Designing a minibinder against an AraC/XylS-type protein

The surface our binder covers consists of a helix, the loop leading into it and the nearby end of the target's chain. The target is an HTH araC/xylS-type domain-containing protein, possibly just one domain of it.

Target sequence: MKEKRVSALNAEIAEKRRLMRAAYGKACISPTELAAEVGYSPHARFGDMWAQRNGIPPVQLGPRKRVYEIDLVAKAIVQARGMC

Starting minibinder, 68 residues: SKVEEFLRRAKEILRDDPELFREYEEEFRKAKSLKELEKVLGRLVMKIKSNRDASEVMNAFGEIILGQ

Nothing here is measured; every structure and outcome is computed. The starting design cannot be placed reliably on the target. Residues belong to the binder unless marked as the target's.

1. Problem: Does binding survive asparagine in place of Asp16 and arginine in place of Glu26? Solution: Yes, predicted binding is about unchanged. These mutations, in a loop and helix 2, make the binder more positive without settling its position. Neither is kept.

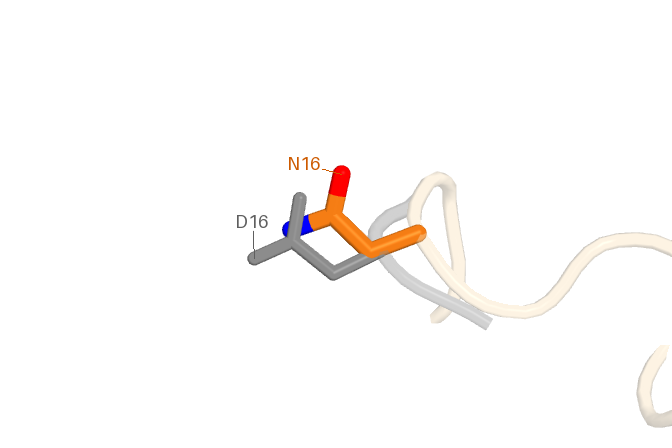
Asparagine in place of Asp16, old side chain gray and new orange; target residues, blue in close-ups, are too distant to appear. Dashes in these pictures mark polar contacts in a single prediction; the discussion ignores those that don't recur across predictions.

2. Problem: Should valines in place of Gly42 and Lys49 go forward? Solution: No; they are predicted to undermine binding. Valine adds branched bulk to helix 3 and removes a charge from the following loop, but we cannot tell which change is responsible.

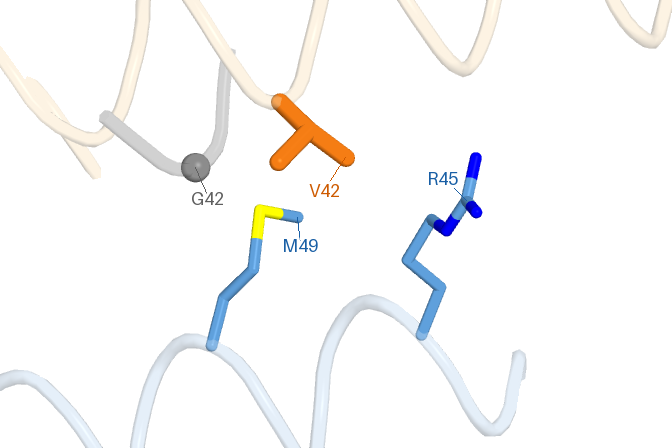
Valine in place of Gly42, with target Arg45 and Met49.

3. Problem: Where does isoleucine in place of Val45 land relative to the best design so far? Solution: On par, by prediction. This helix 3 side chain grows by a carbon, the binder's placement stays uncertain, and we keep valine.

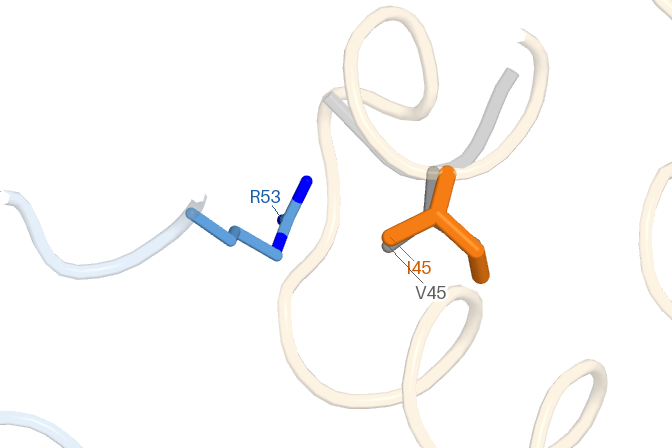
Isoleucine in place of Val45, with target Arg53.

4. Problem: Do lysine in place of Val45 and alanine in place of Ser55 make a stronger binder or a weaker one? Solution: A weaker one, as modelled. Helix 3 gains a charge and helix 4 loses a hydroxyl, with no trustworthy contacts to explain the decline.

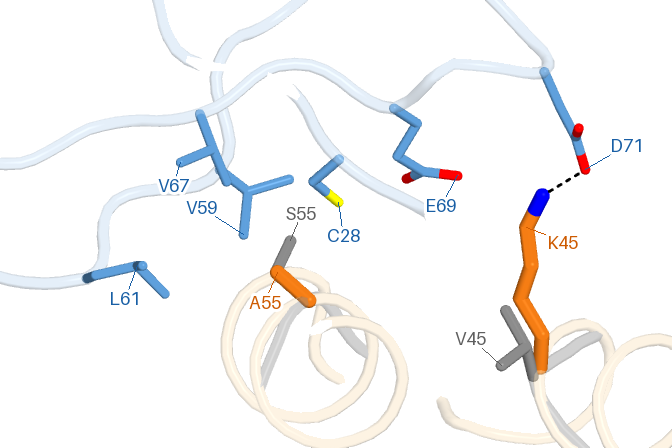
Lysine in place of Val45 and alanine in place of Ser55, the old binder overlaid on the new pose, with target residues including Val59, Glu69 and Asp71.

5. Problem: Does binding survive methionine in place of Glu38 and phenylalanine in place of Leu41? Solution: Yes, it is computed to stay about level. A more hydrophobic helix 3 still finds no definite seat, and both mutations are dropped.

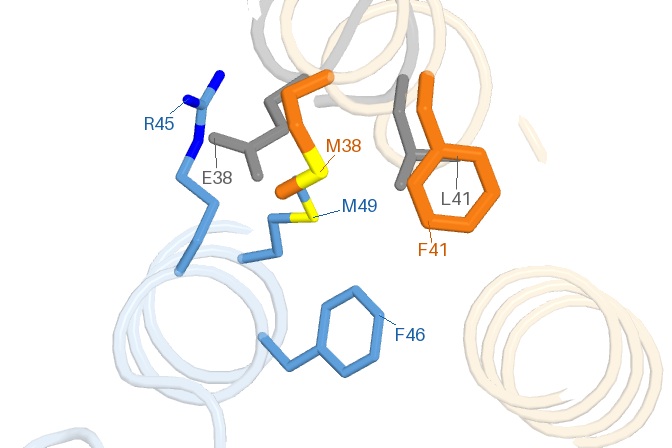
Methionine in place of Glu38 and phenylalanine in place of Leu41, with target Arg45, Phe46 and Met49.

6. Problem: Should serine in place of Asn51 go into affinity maturation? Solution: No; predicted binding weakens. This helix 4 position stays polar but loses its amide and some reach. Either might matter, though we have no dependable contacts to check.

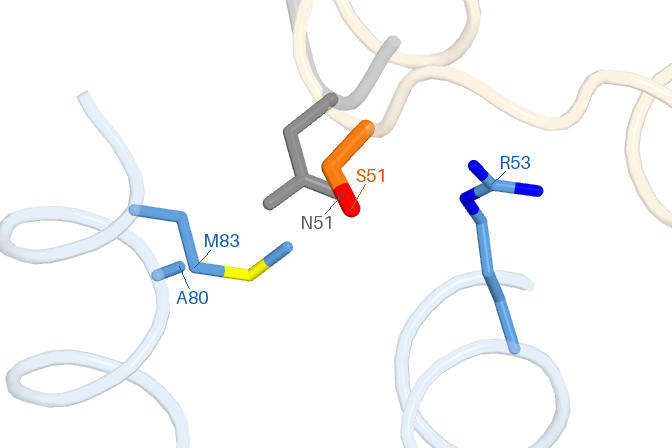
Serine in place of Asn51, with target Arg53, Ala80 and Met83.

7. Problem: Where does alanine in place of Glu38 land? Solution: Below the best design so far in predicted binding. Helix 3 loses both a negative charge and side-chain length, and the unresolved interface leaves the cause open.

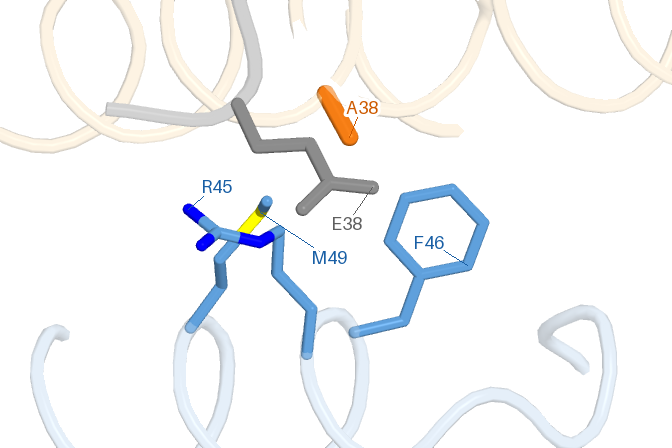
Alanine in place of Glu38, with target Arg45, Phe46 and Met49.

8. Problem: Is the variant with threonine in place of Val45 stronger or weaker? Solution: Neither; it is expected to bind equivalently. Exchanging a methyl for a hydroxyl preserves the branched shape and leaves the placement unresolved. Valine stays.

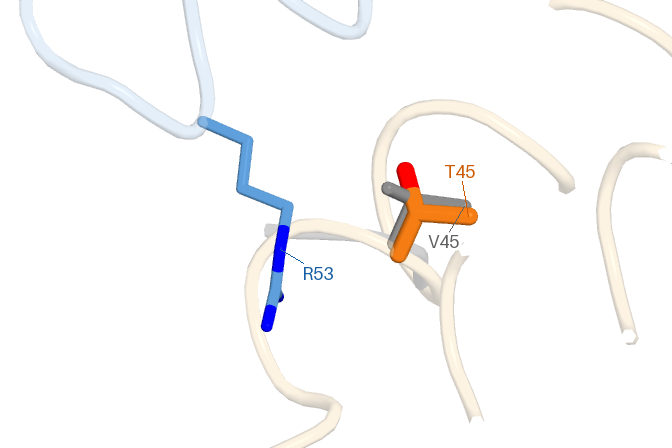
Threonine in place of Val45, with target Arg53.

9. Problem: Does binding survive alanine in place of Ser55 alone? Solution: Yes, it is predicted to remain intact, though alanine is not kept. Serine's hydroxyl seems dispensable, suggesting that variant 4 suffers from its lysine, alone or in combination.

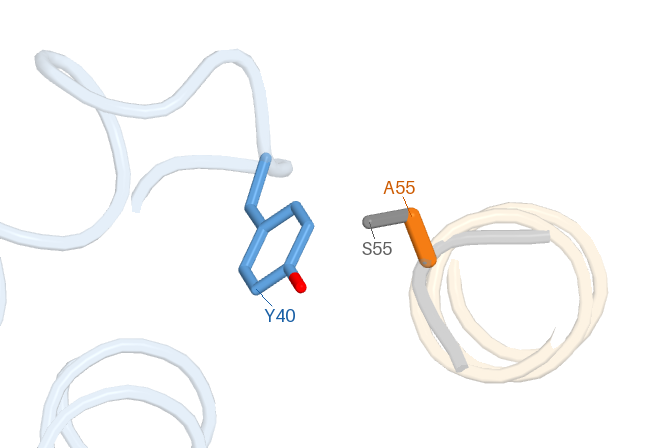
Alanine in place of Ser55, with target Tyr40.

10. Problem: Should isoleucine in place of Glu38 go forward? Solution: It is optional, as modelled binding seems unaffected, and we keep the starting design. Since alanine hurts here while isoleucine and the methionine-bearing variant do not, size may matter more than charge.

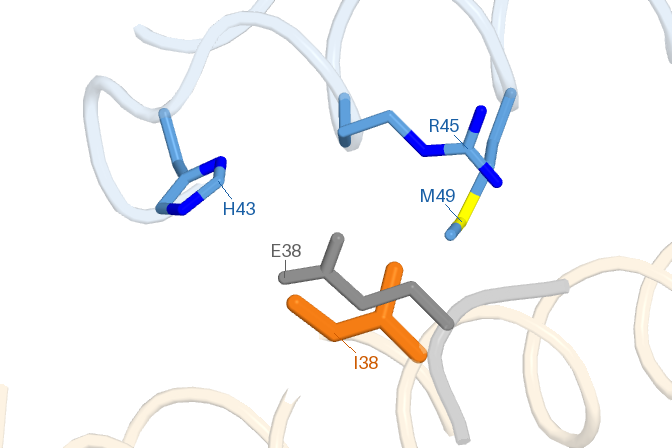
Isoleucine in place of Glu38, with target His43, Arg45 and Met49.

11. Problem: Where does aspartate in place of Ser55 land? Solution: Far above the best design so far in predicted binding, so we adopt it. With serine the binder has no reliable placement; now Asp55 hydrogen-bonds to target Tyr40 and rests against it. A carboxylate is a good acceptor for a tyrosine hydroxyl, so it plausibly supplies an anchor that serine and alanine do not.

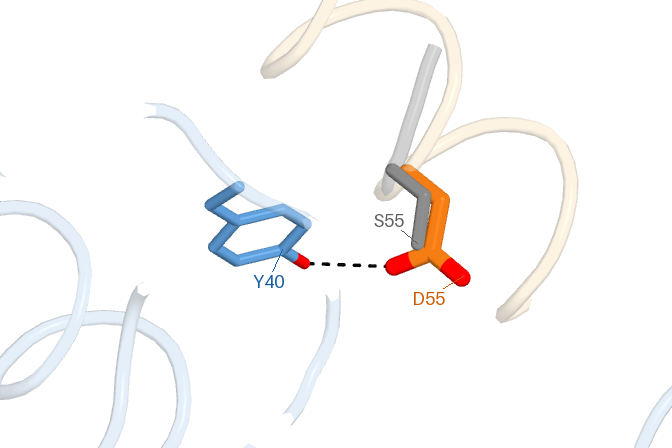
Aspartate in place of Ser55, with target Tyr40.

12. Problem: Does glutamate in place of Arg52 make a stronger binder or a weaker one? Solution: A weaker one than the Asp55 design, by prediction. Neither side chain touches the target consistently, so contacts do not explain this. Perhaps another negative charge, one turn from Asp55, unsettles helix 4.

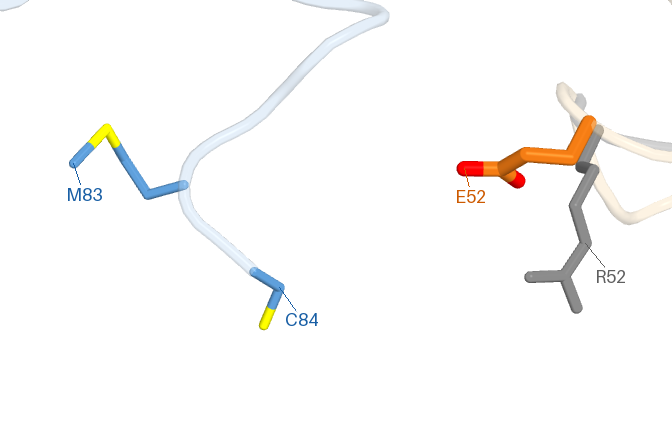
Glutamate in place of Arg52, with target Met83 and Cys84.

13. Problem: With Asp55 present, does binding survive isoleucine in place of Val45? Solution: Yes, and predicted binding improves, making this the best design so far. Both residues form a backbone hydrogen bond to target Arg53, but isoleucine also lies against that arginine, whose long side chain offers nonpolar surface. The same mutation is neutral in variant 3, so the extra carbon probably helps only once the binder is seated.

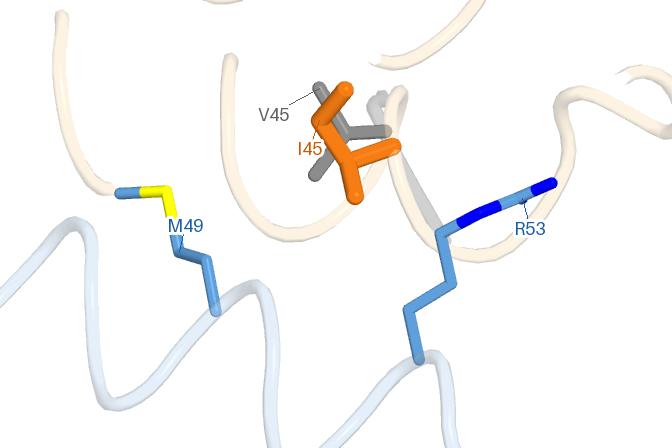
Isoleucine in place of Val45, with target Met49 and Arg53.

14. Problem: Should alanine in place of Ile48 go forward? Solution: No; it is computed to undermine binding. This loop position keeps its backbone hydrogen bond to target Arg53, but Lys49 loses its own, and Leu41 leaves target Phe46. Glu38 gains packing and a salt bridge with target Arg45, apparently too little compensation. The larger side chain may help position its neighbors in this design.

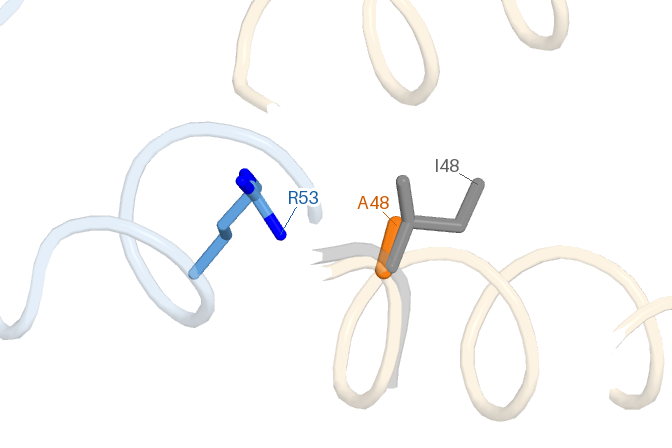
Alanine in place of Ile48, with target Arg53.

15. Problem: Where does the variant with methionine in place of Gly42 and valine in place of Ala54 land? Solution: Above the best design so far, as predicted binding goes, and both mutations are kept. Gly42 only grazes target Met49, whereas the long, flexible methionine settles against target Met49 and Gln52. Val54, in helix 4, leans on target Arg53 as alanine does. Elsewhere, Glu38 gains packing against target Arg45 and Met49, and Asn51 gains a hydrogen bond to the backbone of target Ala80. Leu41 parts from target Phe46, Met46 from target Gln52, and the Lys49 backbone from target Arg53. Better filling of the interface may explain the gain, but neither mutation is tested alone.

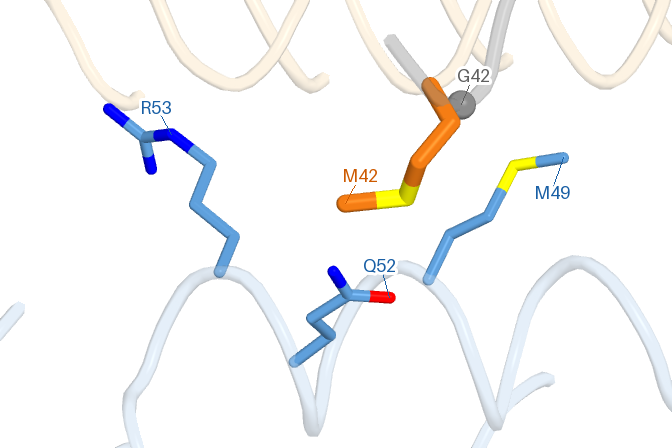
Methionine in place of Gly42, with target Met49, Gln52 and Arg53.

16. Problem: Do alanine in place of Ile48 and phenylalanine in place of Ile65 strengthen binding or weaken it? Solution: Neither; predicted binding is about equal, and the pair is dropped. Position 48 retains its backbone hydrogen bond to target Arg53, while position 65, in helix 4, makes no lasting target contact either way. Ile45 shifts its packing from target Arg53 to target Met49, and Met46 regains target Gln52. Alanine may cost less now because the contacts lost in variant 14 are already gone, or phenylalanine may compensate.

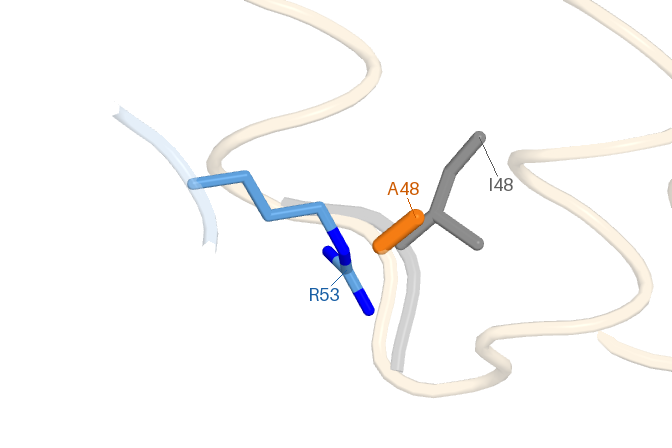
Alanine in place of Ile48, with target Arg53.

17. Problem: Does binding survive isoleucine in place of Asn51 intact? Solution: No, it is predicted to weaken sharply. Asparagine hydrogen-bonds to target Arg53 and the backbone of target Ala80. Isoleucine trades these bonds for nonpolar contact with target Ala80 and Met83, and Ile45 loses its packing against target Arg53. Since serine also hurts here, the site probably favors an amide's reach and paired donor and acceptor.

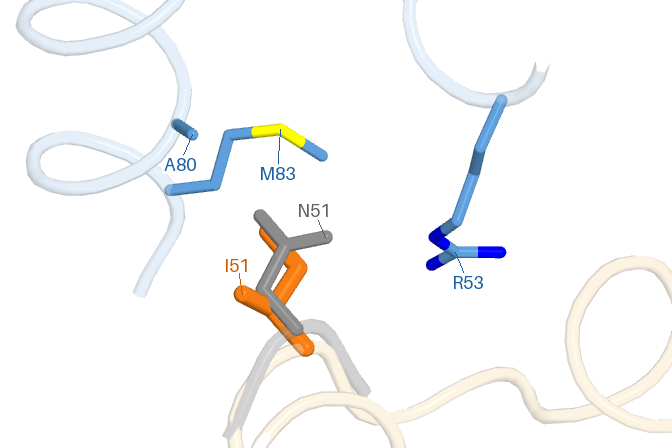
Isoleucine in place of Asn51, with target Arg53, Ala80 and Met83.

The best design overall is variant 15, carrying Met42, Ile45, Val54 and Asp55. It is predicted to bind far better than the start, through a confidently modelled interface.

Final sequence: SKVEEFLRRAKEILRDDPELFREYEEEFRKAKSLKELEKVLMRLIMKIKSNRDVDEVMNAFGEIILGQ

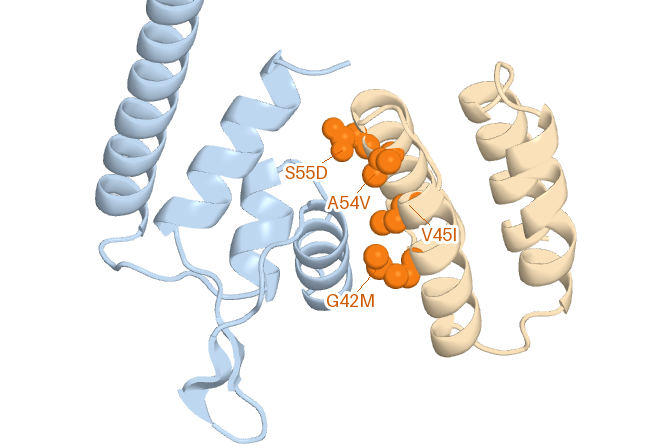
The final complex, target pale blue and binder pale orange, with side chains that differ from the start as orange spheres.

What does this target want? The predictions favor two polar anchors: aspartate at 55 for target Tyr40, and asparagine at 51 for target Arg53 and Ala80. They also favor surrounding target Arg53 with nonpolar side chains, namely Ile45, Met46 and Val54, while the backbones of Ile45 and Ile48 hydrogen-bond to it.

Hydrophobic residues cover the neighboring surface. Leu41, Met58 and Met42, the last favored jointly with Val54, meet target Met49, while Met58, Phe61 and Leu66 meet target Phe46. Glu38 forms a salt bridge with target Arg45, and Gln68 hydrogen-bonds to target Ser41, although positions 46, 58, 61, 66 and 68 remain untested.

The predictions advise against serine or isoleucine at 51, glutamate at 52 and alanine at 38. They probably also disfavor lysine at 45 and, depending on the rest of the design, alanine at 48.